# Mutating an antibody Fv against sporulation protein YqfC

The site on YqfC, a sporulation protein from a Syntrophomonadaceae bacterium, poses a mixed chemical problem. Its strands and loops set isoleucines and a tyrosine among charged side chains and exposed backbone groups. A binder has to cover the nonpolar surface without burying polar groups that lack a partner.

Target sequence: MPRNPGDKIEKLMGDMLDLPKDLVLELPRLIIIGNKELYLQNHKGIIDYSHELIRINLVRGYLEVQGESLQIRTIIPDEITIAGKISGVKFIE

Starting Fv: VH: QVQLQESGPGLVKPSETLSLTCSVSGGSINSNVWTWIRQPPGKGLEWVGYIISGRHTNYNPSLKSRITISVAPSKNHFSLELTSMTAADTAVYYCARGPDSSPFSFAYWGQGTLVTVSS VL: DIVMTQSPVSLPVTPGEPASISCNSSQSLLGFDDDNLLDWYLQKPGQSPKLMIYLASNRAFGVPDRFSGSGSGTDFTLKISRVEAEDVGVYYCMQEIDHPLTFGPGTRVDIK

Backbone model:
């Protein structure tokens, strides 16, 4: 399947998924489906959680998710899932 | 697997501070959601609050600024402090946790500890 | 705060018969990922609550298949297809969509 244009990191990670060595890279991997669901891999834990603002620690800086009715749906060691009406996503260093 | 156990005094005088500890095994206190829930004798369940990732807290507004929930990472414990205790705070206090895939569906509970407020 | 209500308040049952418990919320519990954020607990006499059903319809680990949950939005039902003596206790629903997390007032299930 072709990947979205302009996502050079996702292409590199896609090619590297056939090679287990790529799993040692600790880059955050962010997937957003519409404005409703967000999946973050390789996070360093939650800093703040409200239904309007979620902050998630990263290897460098943090991710800020803004919206309405935000819920953390899963917390597993390397992945957080958020659902809600997402209005903004920012990487902050 | 994950096991939780509450400890603390069973009797607290009015206006004093309750301090409870939940001992955790089978998981790191610095990750996931760790929750306090209470139940007055013969009554229903009331969510007190939680601490998430050992850092961020959410508290029941009905208890407002009387609550502090914190962690002691070296002992893998989390704690509840509730100030200005009254008879309305007499309850069984539970610590609880959900599985990773549904962190607010509380699958793991301590045995509960009764706290009585009496003069 | 989301107000949770349950009916009936008390439900006397005969072993082997079906039972049905209702839970109603003052606001929709349907999340943006189409899950209903509603859980069911059983508290047997003298015990801690035990998670029975999570996200409206999923049986928790070790829960017998005679227990089922259904519903969406504001109206939810827990059903026991054939009640057993061990099913006695108080059943609570809880919403996890908004803070504060709130429980229903409970439904007491007893053997007649």
């Amino acid at each position: 399947m072709p990947r979205n244009p302009g996502d050079k990191i996702e292409k590199l990670m896609g090619d590297m998924l056939d090679l287990p060595k790529d799993l040692v890279l600790e880059l955050p991997r962010l997937i957003i489906i519409g404005n409703k669901e967000l999946y973050l891999q390789n996070h360093k834990g939650i800093i703040d959680y409200s239904h309007e603002l979620i902050r998630i620690n990263l290897v460098r800086g943090y991710l800020e998710v803004q919206g309405e009715s935000l819920q953390i749906r899963t917390i597993i060691p390397d992945e957080i899932t958020i659902a809600g009406k997402i209005s903004g996503v920012k990487f902050i260093e | 697997q994950v096991q939780l156990q509450e400890s603390g005094p069973g009797l607290v005088k009015p206006s004093e501070t309750l301090s409870l500890t939940c001992s955790v095994s089978g998981g790191s206190i610095n990750s996931n959601v760790w929750t306090w829930i209470r139940q007055p004798p013969g009554k229903g369940l009331e969510w007190v609050g939680y601490i998430i990732s050992g850092r961020h807290t959410n508290y029941n507004p009905s208890l407002k600024s009387r609550i502090t929930i914190s962690v002691a990472p070296s002992k893998n414990h989390f704690s509840l402090e509730l100030t200005s205790m009254t008879a309305a705070d007499t309850a069984v206090y539970y610590c609880a946790r959900g599985p990773d895939s549904s962190p607010f569906s509380f699958a793991y509970w301590g045995q509960g500890t009764l706290v009585t407020v009496s003069s | 705060d989301i107000v949770m209500t349950q009916s009936p308040v008390s439900l006397p049952v005969t072993p082997g018969e079906p039972a049905s418990i209702s839970c109603n919320s003052s606001q929709s519990l349907l999340g943006f990922d189409d899950d209903n954020l509603l859980d069911w607990y059983l508290q047997k006499p003298g015990q801690s609550p035990k998670l029975m059903i999570y996200l409206a319809s999923n049986r928790a680990f070790g829960v017998p298949d005679r227990f089922s949950g259904s519903g969406s939005g504001t109206d939810f039902t827990l059903k026991i297809s054939r009640v057993e003596a061990e099913d006695v206790g108080v059943y609570y629903c809880m919403q996890e969509i908004d803070h504060p997390l709130t429980f229903g007032p409970g439904t007491r299930v007893d053997i007649k």

The structures and binding effects described here are all computed, and none is measured at the bench. Numbering is sequential along each chain and follows no antibody scheme. Antibody residues are labelled heavy-chain or light-chain, and unlabelled residues belong to the target.

In the starting model, CDR-H2 lies along Ile46 to Tyr49 and CDR-H3 along Arg73 to Ile76. CDR-L1 reaches Lys36, Arg73 and Lys85, while CDR-L3 meets His51 and Gln71. Each step is compared with the baseline, the best design up to that point.

## Step 1: heavy-chain Y50F and P103Q

Heavy-chain Y50F with P103Q gives a large predicted loss. In the baseline, heavy-chain Tyr50 only grazes Tyr49, while heavy-chain Pro103 in CDR-H3 rests on Arg73, Thr74 and Ile75. A long, polar glutamine may fit poorly against that strand, but the variant has no reliable pose and either mutation could be responsible. Both are dropped.

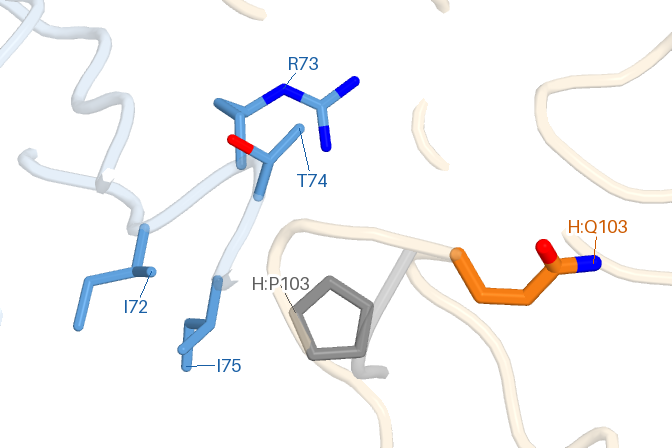
Heavy-chain P103Q is overlaid on the baseline pose by Ile72 to Ile75, with the old side chain gray, the new one orange and target residues blue. Each close-up shows one of several predicted models, with close polar atoms joined by dashes; some don't hold up in repeat predictions, and the text doesn't count them.

## Step 2: light-chain G31A and F32E

With light-chain G31A and F32E, both in CDR-L1, the design ranks higher. Light-chain Phe32 lies against Lys36, Ser69, Gly84 and Lys85. The glutamate gives up Ser69 but forms a salt bridge with Lys36, a plausible benefit on this lysine-bearing patch. Light-chain position 31 has no persistent contact either way, though alanine could stiffen the loop. The pair enters the baseline.

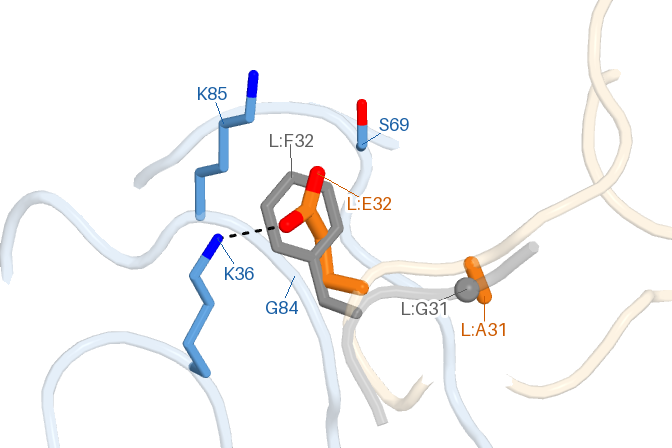
Light-chain F32E and G31A are shown with Lys36, Ser69, Gly84 and Lys85.

## Step 3: heavy-chain I52L and P103A, light-chain E32Y

Combining heavy-chain I52L and P103A with light-chain E32Y leaves the ranking about level. The CDR-H2 leucine adds Tyr49 to the existing Ile46 contact. The alanine, which has the backbone NH that proline lacks, hydrogen-bonds to the Arg73 backbone, and the tyrosine trades the Lys36 salt bridge for packing. Heavy-chain Ser53 loses its hold on Gly45 and Ile46, so gains and losses may cancel. The baseline stands.

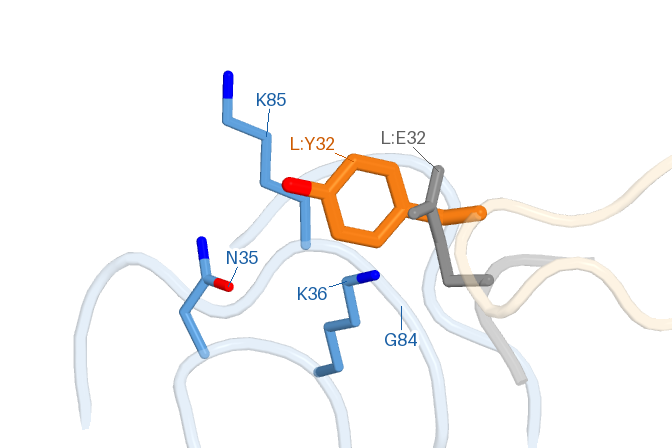
Light-chain E32Y is shown with Asn35, Lys36, Gly84 and Lys85.

## Step 4: light-chain D35E

Light-chain D35E is predicted to weaken binding. The CDR-L1 aspartate packs against Arg73 and forms a salt bridge with it, whereas glutamate hardly reaches the arginine. The charge is unchanged, so the extra methylene probably misplaces the carboxylate. Aspartate is retained.

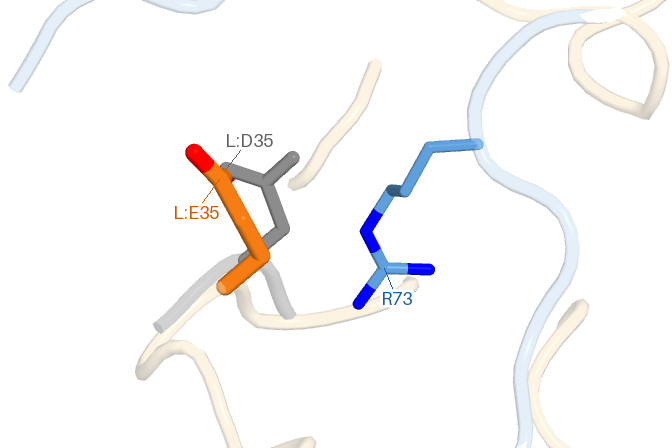
Light-chain D35E is shown beside Arg73.

## Step 5: heavy-chain N32Y and P103A, light-chain E32Y

Heavy-chain N32Y and P103A together with light-chain E32Y yield a predicted gain. In CDR-H1, the asparagine only brushes Ile75, but tyrosine covers Ile76 and Pro77, nonpolar partners well suited to a ring. The other two mutations repeat their contacts from step 3. That step, which has heavy-chain I52L in place of N32Y, is level, so the CDR-H1 tyrosine is the likeliest contributor, though it is not tested alone. All three are carried forward.

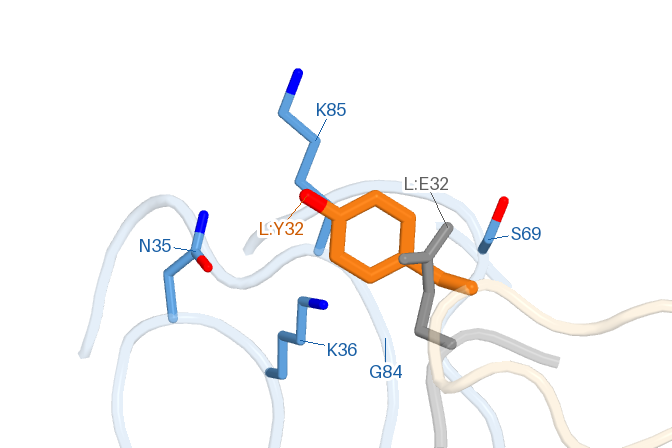
Light-chain E32Y is shown among Asn35, Lys36, Ser69, Gly84 and Lys85.

## Step 6: heavy-chain R55G

The heavy-chain R55G variant is expected to be a stronger binder. The CDR-H2 arginine leans on Ile47, while glycine makes only a glancing contact with Ile46. Elsewhere, heavy-chain Ser53 gains a backbone-to-backbone hydrogen bond with Ile46, and heavy-chain Ser31 bonds to the Ile76 backbone. Glycine may let the loop settle against the target in a way that outweighs the lost packing. It joins the baseline.

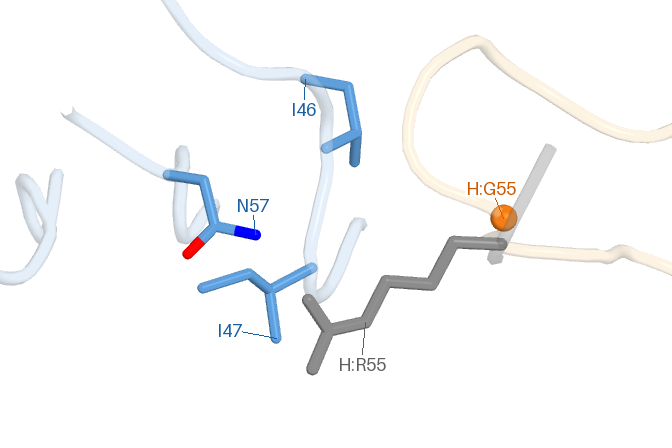
Heavy-chain R55G is shown with Ile46, Ile47 and Asn57.

## Step 7: heavy-chain Y32N and light-chain Y32F

Heavy-chain Y32N paired with light-chain Y32F ranks far lower. The asparagine forfeits the packing on Ile76 and Pro77, along with the backbone hydrogen bond that heavy-chain Tyr32 makes to Ile75 in this baseline. The light-chain phenylalanine keeps the tyrosine's contacts with Lys36, Gly84 and Lys85. The contacts therefore point toward CDR-H1, without clearing the loss of the light-chain hydroxyl. Both tyrosines stay.

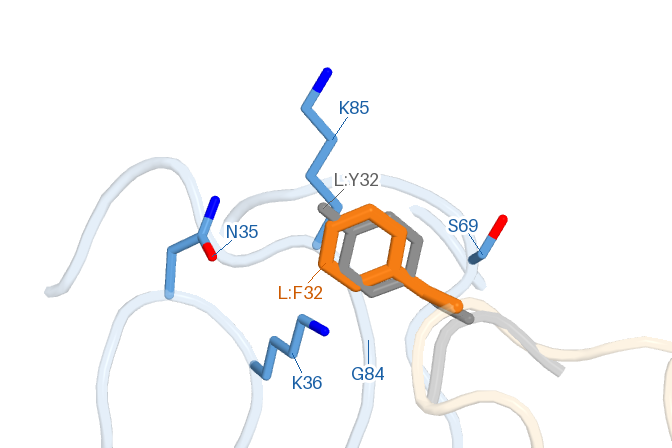
Light-chain Y32F is shown with Asn35, Lys36, Ser69, Gly84 and Lys85.

## Step 8: heavy-chain V33E and G54T

A large predicted loss follows heavy-chain V33E and G54T. The original CDR-H1 valine sits at the edge of Ile75, and the CDR-H2 glycine skims Lys44 to Ile46. Glutamate could bring an unpaired charge to nonpolar surface, and threonine could strain the loop. With no dependable pose for the variant, both ideas remain conjecture. Neither mutation is kept.

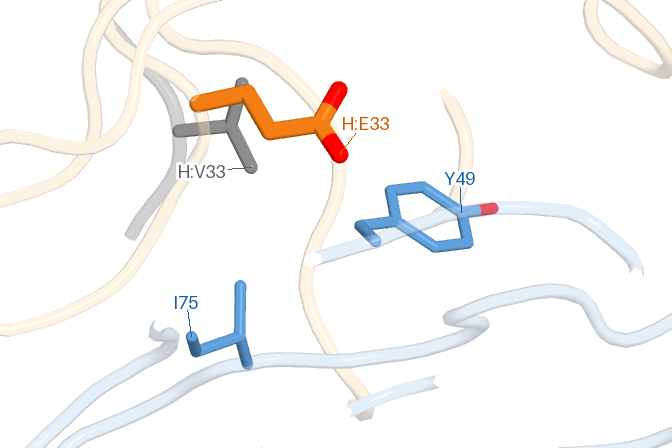
Heavy-chain V33E is superimposed on the baseline pose near Tyr49 and Ile75.

## Step 9: heavy-chain Y32G and G54P, light-chain Y32F

Heavy-chain Y32G and G54P with light-chain Y32F are predicted to weaken binding greatly. Glycine leaves Ile76 and Pro77 without the tyrosine ring and loses the backbone bond to Ile75. Proline adds packing on Gly45 and Ile46 but restricts the CDR-H2 backbone, and phenylalanine again preserves the light-chain contacts. The resemblance to step 7 suggests a shared cause, although the effects cannot be separated. The baseline is unchanged.

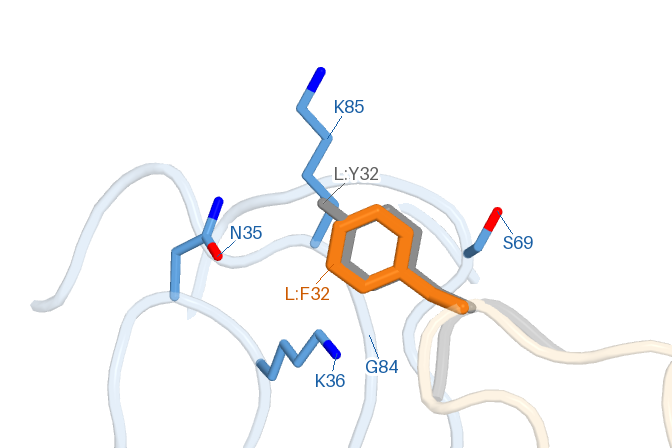
Light-chain Y32F is drawn against Asn35, Lys36, Ser69, Gly84 and Lys85.

## Step 10: light-chain D35E

On the present baseline, light-chain D35E ranks about the same. Glutamate again fails to keep the salt bridge, but here it still packs against Arg73, which may explain the milder result than in step 4. It offers no advantage in either setting, and aspartate remains.

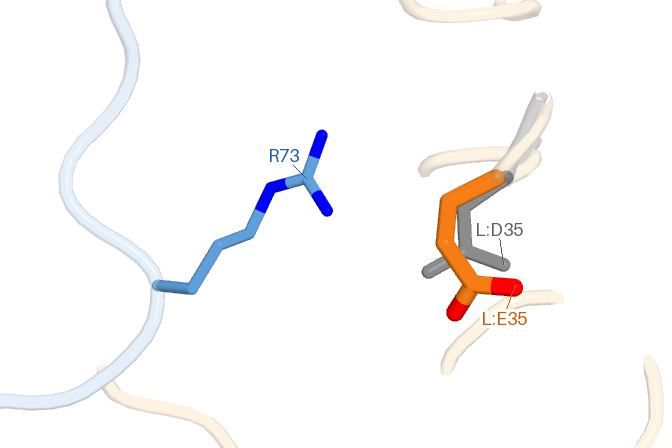
Light-chain D35E is drawn next to Arg73.

## Step 11: heavy-chain Y32P and G54N, light-chain Y32E

The variant with heavy-chain Y32P and G54N and light-chain Y32E is expected to be a much weaker binder. It removes the rings that cover Ile76 and Pro77 on one side and Lys36 and Lys85 on the other, and replaces the CDR-H2 glycine. No trustworthy pose emerges to show the new contacts. The light-chain glutamate is part of a gain in step 2, so the heavy-chain mutations are the stronger suspects. All are discarded.

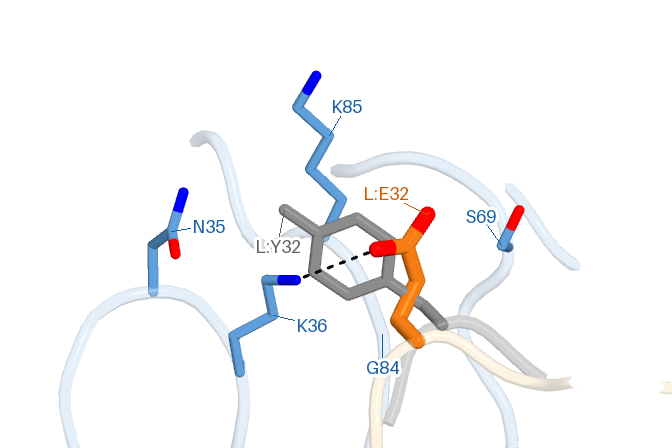
Light-chain Y32E is shown with Asn35, Lys36, Ser69, Gly84 and Lys85.

## Step 12: heavy-chain S31T and S53T

Heavy-chain S31T and S53T bring no appreciable predicted change. The CDR-H1 threonine adds Ile75 to its packing but loses the hydrogen bond to Ile76. The CDR-H2 threonine exchanges Ile75 for Gly45 and keeps the backbone bond to Ile46. The extra methyl groups seem tolerated without benefit, and the serines stay.

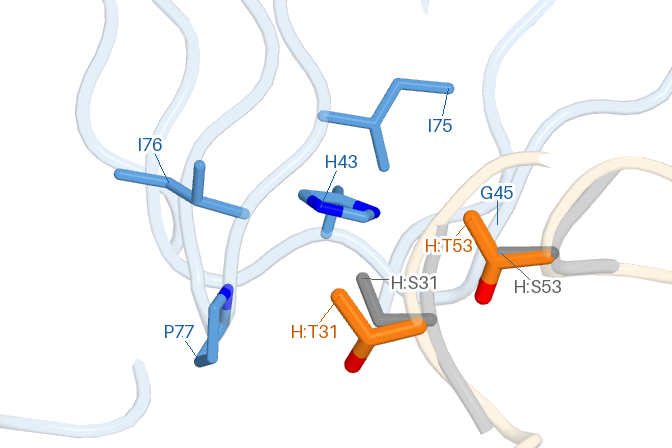
Heavy-chain S31T and S53T are shown with His43, Gly45, Ile75, Ile76 and Pro77.

## Step 13: heavy-chain H56Y

Heavy-chain H56Y ranks level with the baseline. The CDR-H2 histidine lies along Ile46 to Tyr49 and hydrogen-bonds to the Ile47 backbone. Tyrosine covers much the same stretch and bonds to the Tyr49 backbone instead. Either polar ring apparently serves, and histidine is kept.

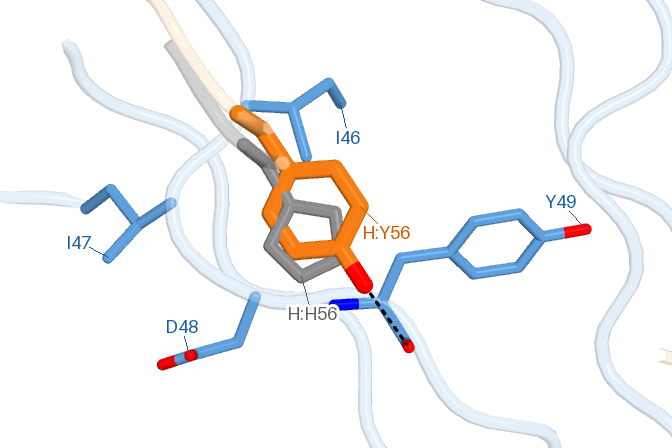
Heavy-chain H56Y is shown along Ile46, Ile47, Asp48 and Tyr49.

## Step 14: heavy-chain V33W

Heavy-chain V33W produces a large predicted loss. Valine scarcely contacts Ile75, whereas tryptophan packs against Tyr49, Ile72 and Ile75. However, heavy-chain Ala103 loses Thr74, heavy-chain Phe104 loses Ile72, and heavy-chain Ser31 loses its bond to Ile76. The bulky indole probably displaces its neighbours, so added hydrophobic contact comes at the expense of overall fit. Valine is retained.

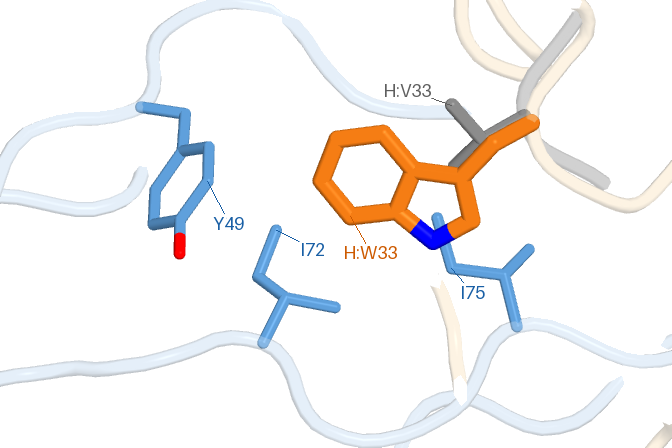
Heavy-chain V33W is shown with Tyr49, Ile72 and Ile75.

## Step 15: heavy-chain A103S and light-chain Y32F

With heavy-chain A103S and light-chain Y32F, the design ranks far lower. Serine keeps the alanine's contacts and adds a hydrogen bond to the Ile75 backbone, while phenylalanine shifts from Lys36 to Ser69. Heavy-chain Phe104 parts from Tyr49, and heavy-chain Ser31 loses its Ile76 bond. These modest shifts do not readily explain so large a drop. Light-chain Y32F also features in steps 7 and 9, but never alone. Neither mutation is adopted.

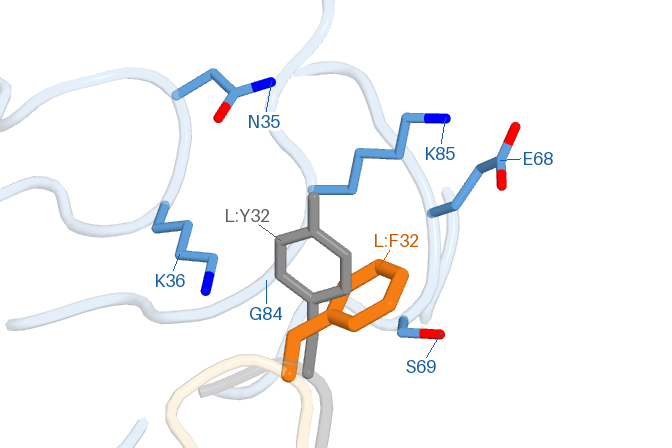
Light-chain Y32F is shown with Asn35, Lys36, Glu68, Ser69, Gly84 and Lys85.

## Step 16: heavy-chain I52L, P99S and S101N

Heavy-chain I52L, P99S and S101N are together predicted to strengthen binding. As in step 3, leucine reaches Tyr49 as well as Ile46. In CDR-H3, heavy-chain position 99 stays clear of the target and position 101 only skirts Arg73 and Thr74, yet heavy-chain Ala103 gains packing on Ile75. Better nonpolar coverage or a subtly reshaped loop could account for the gain. All three enter the baseline.

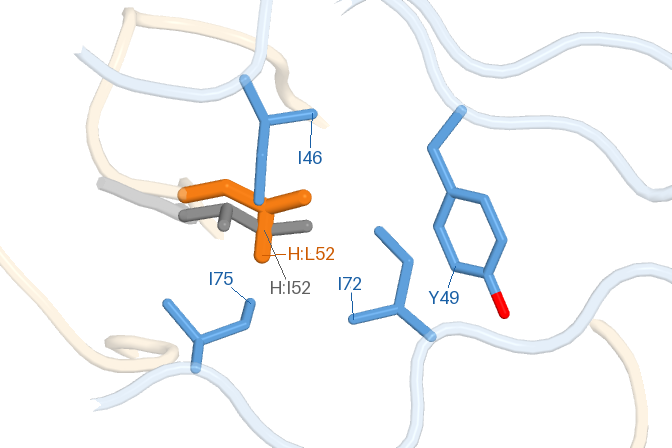
Heavy-chain I52L is shown with Ile46, Tyr49, Ile72 and Ile75.

## Step 17: light-chain L55T

Light-chain L55T leaves predicted binding essentially unchanged. Both side chains at this CDR-L2 position lie at the fringe of Arg73. Hydrogen bonds appear from heavy-chain Ser102 to Arg73 and from heavy-chain Ser31 to the Ile76 backbone, without lifting the ranking. Leucine stays.

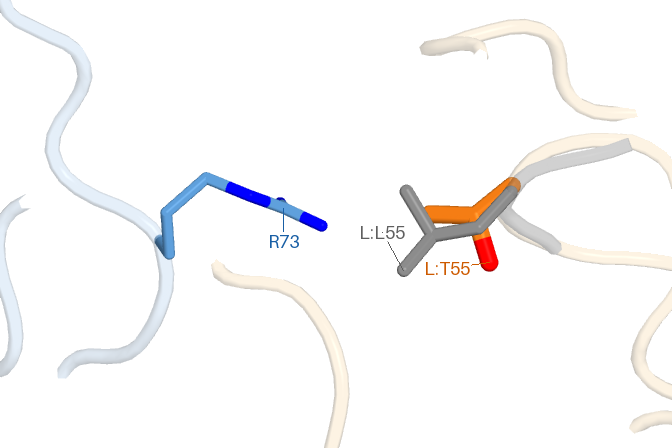
Light-chain L55T is shown near Arg73.

## The resulting design

The best design is that of step 16, which ranks far higher than the starting Fv and has a confidently predicted interface. It carries heavy-chain N32Y, I52L, R55G, P99S, S101N and P103A, and light-chain G31A and F32Y.

Final Fv: VH: QVQLQESGPGLVKPSETLSLTCSVSGGSINSYVWTWIRQPPGKGLEWVGYILSGGHTNYNPSLKSRITISVAPSKNHFSLELTSMTAADTAVYYCARGSDNSAFSFAYWGQGTLVTVSS VL: DIVMTQSPVSLPVTPGEPASISCNSSQSLLAYDDDNLLDWYLQKPGQSPKLMIYLASNRAFGVPDRFSGSGSGTDFTLKISRVEAEDVGVYYCMQEIDHPLTFGPGTRVDIK

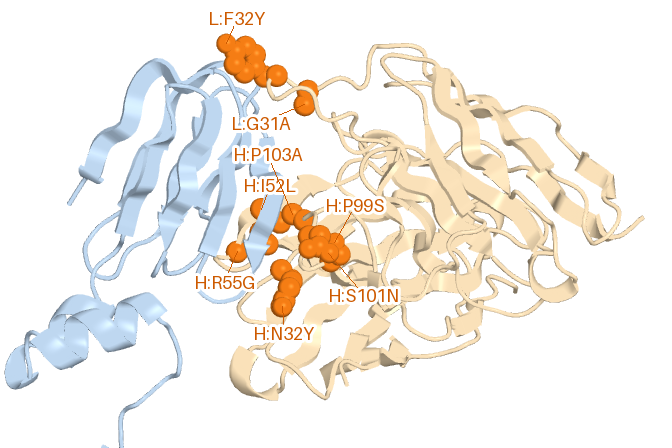
The final complex is shown with the target pale blue, the binder pale orange and the side chains that differ from the start as orange spheres.

## What the target asks of a binder

Along Arg73 to Pro77, the predictions favor tyrosine at heavy-chain position 32 to cover Ile76 and Pro77, and alanine at heavy-chain position 103, whose backbone can pair with Arg73. Along Ile46 to Tyr49, they favor nonpolar packing from heavy-chain Leu52 and Phe104, a polar ring at heavy-chain position 56, and glycine at heavy-chain position 55, which seems to help heavy-chain Ser53 meet the Ile46 backbone.

On the charged side, light-chain Asp33 and Asp35 form salt bridges with Arg73, and light-chain Tyr32 covers Lys36, Gly84 and Lys85, where glutamate is also workable in an earlier baseline. Light-chain Leu37 and Ile97 hold Gln71, and light-chain Asp98 hydrogen-bonds to His51, though these three positions are never varied.

The clearest thing to avoid is bulk at heavy-chain position 33, and lengthening light-chain Asp35 is neutral at best. Every variant that replaces heavy-chain Tyr32 or Gly54, puts a polar side chain at heavy-chain position 103, or carries light-chain Y32F ranks far lower, but these warnings rest on combined mutations. Overall, the predictions favor side chains that cover the nonpolar patches while leaving the loops room to meet the target's backbone.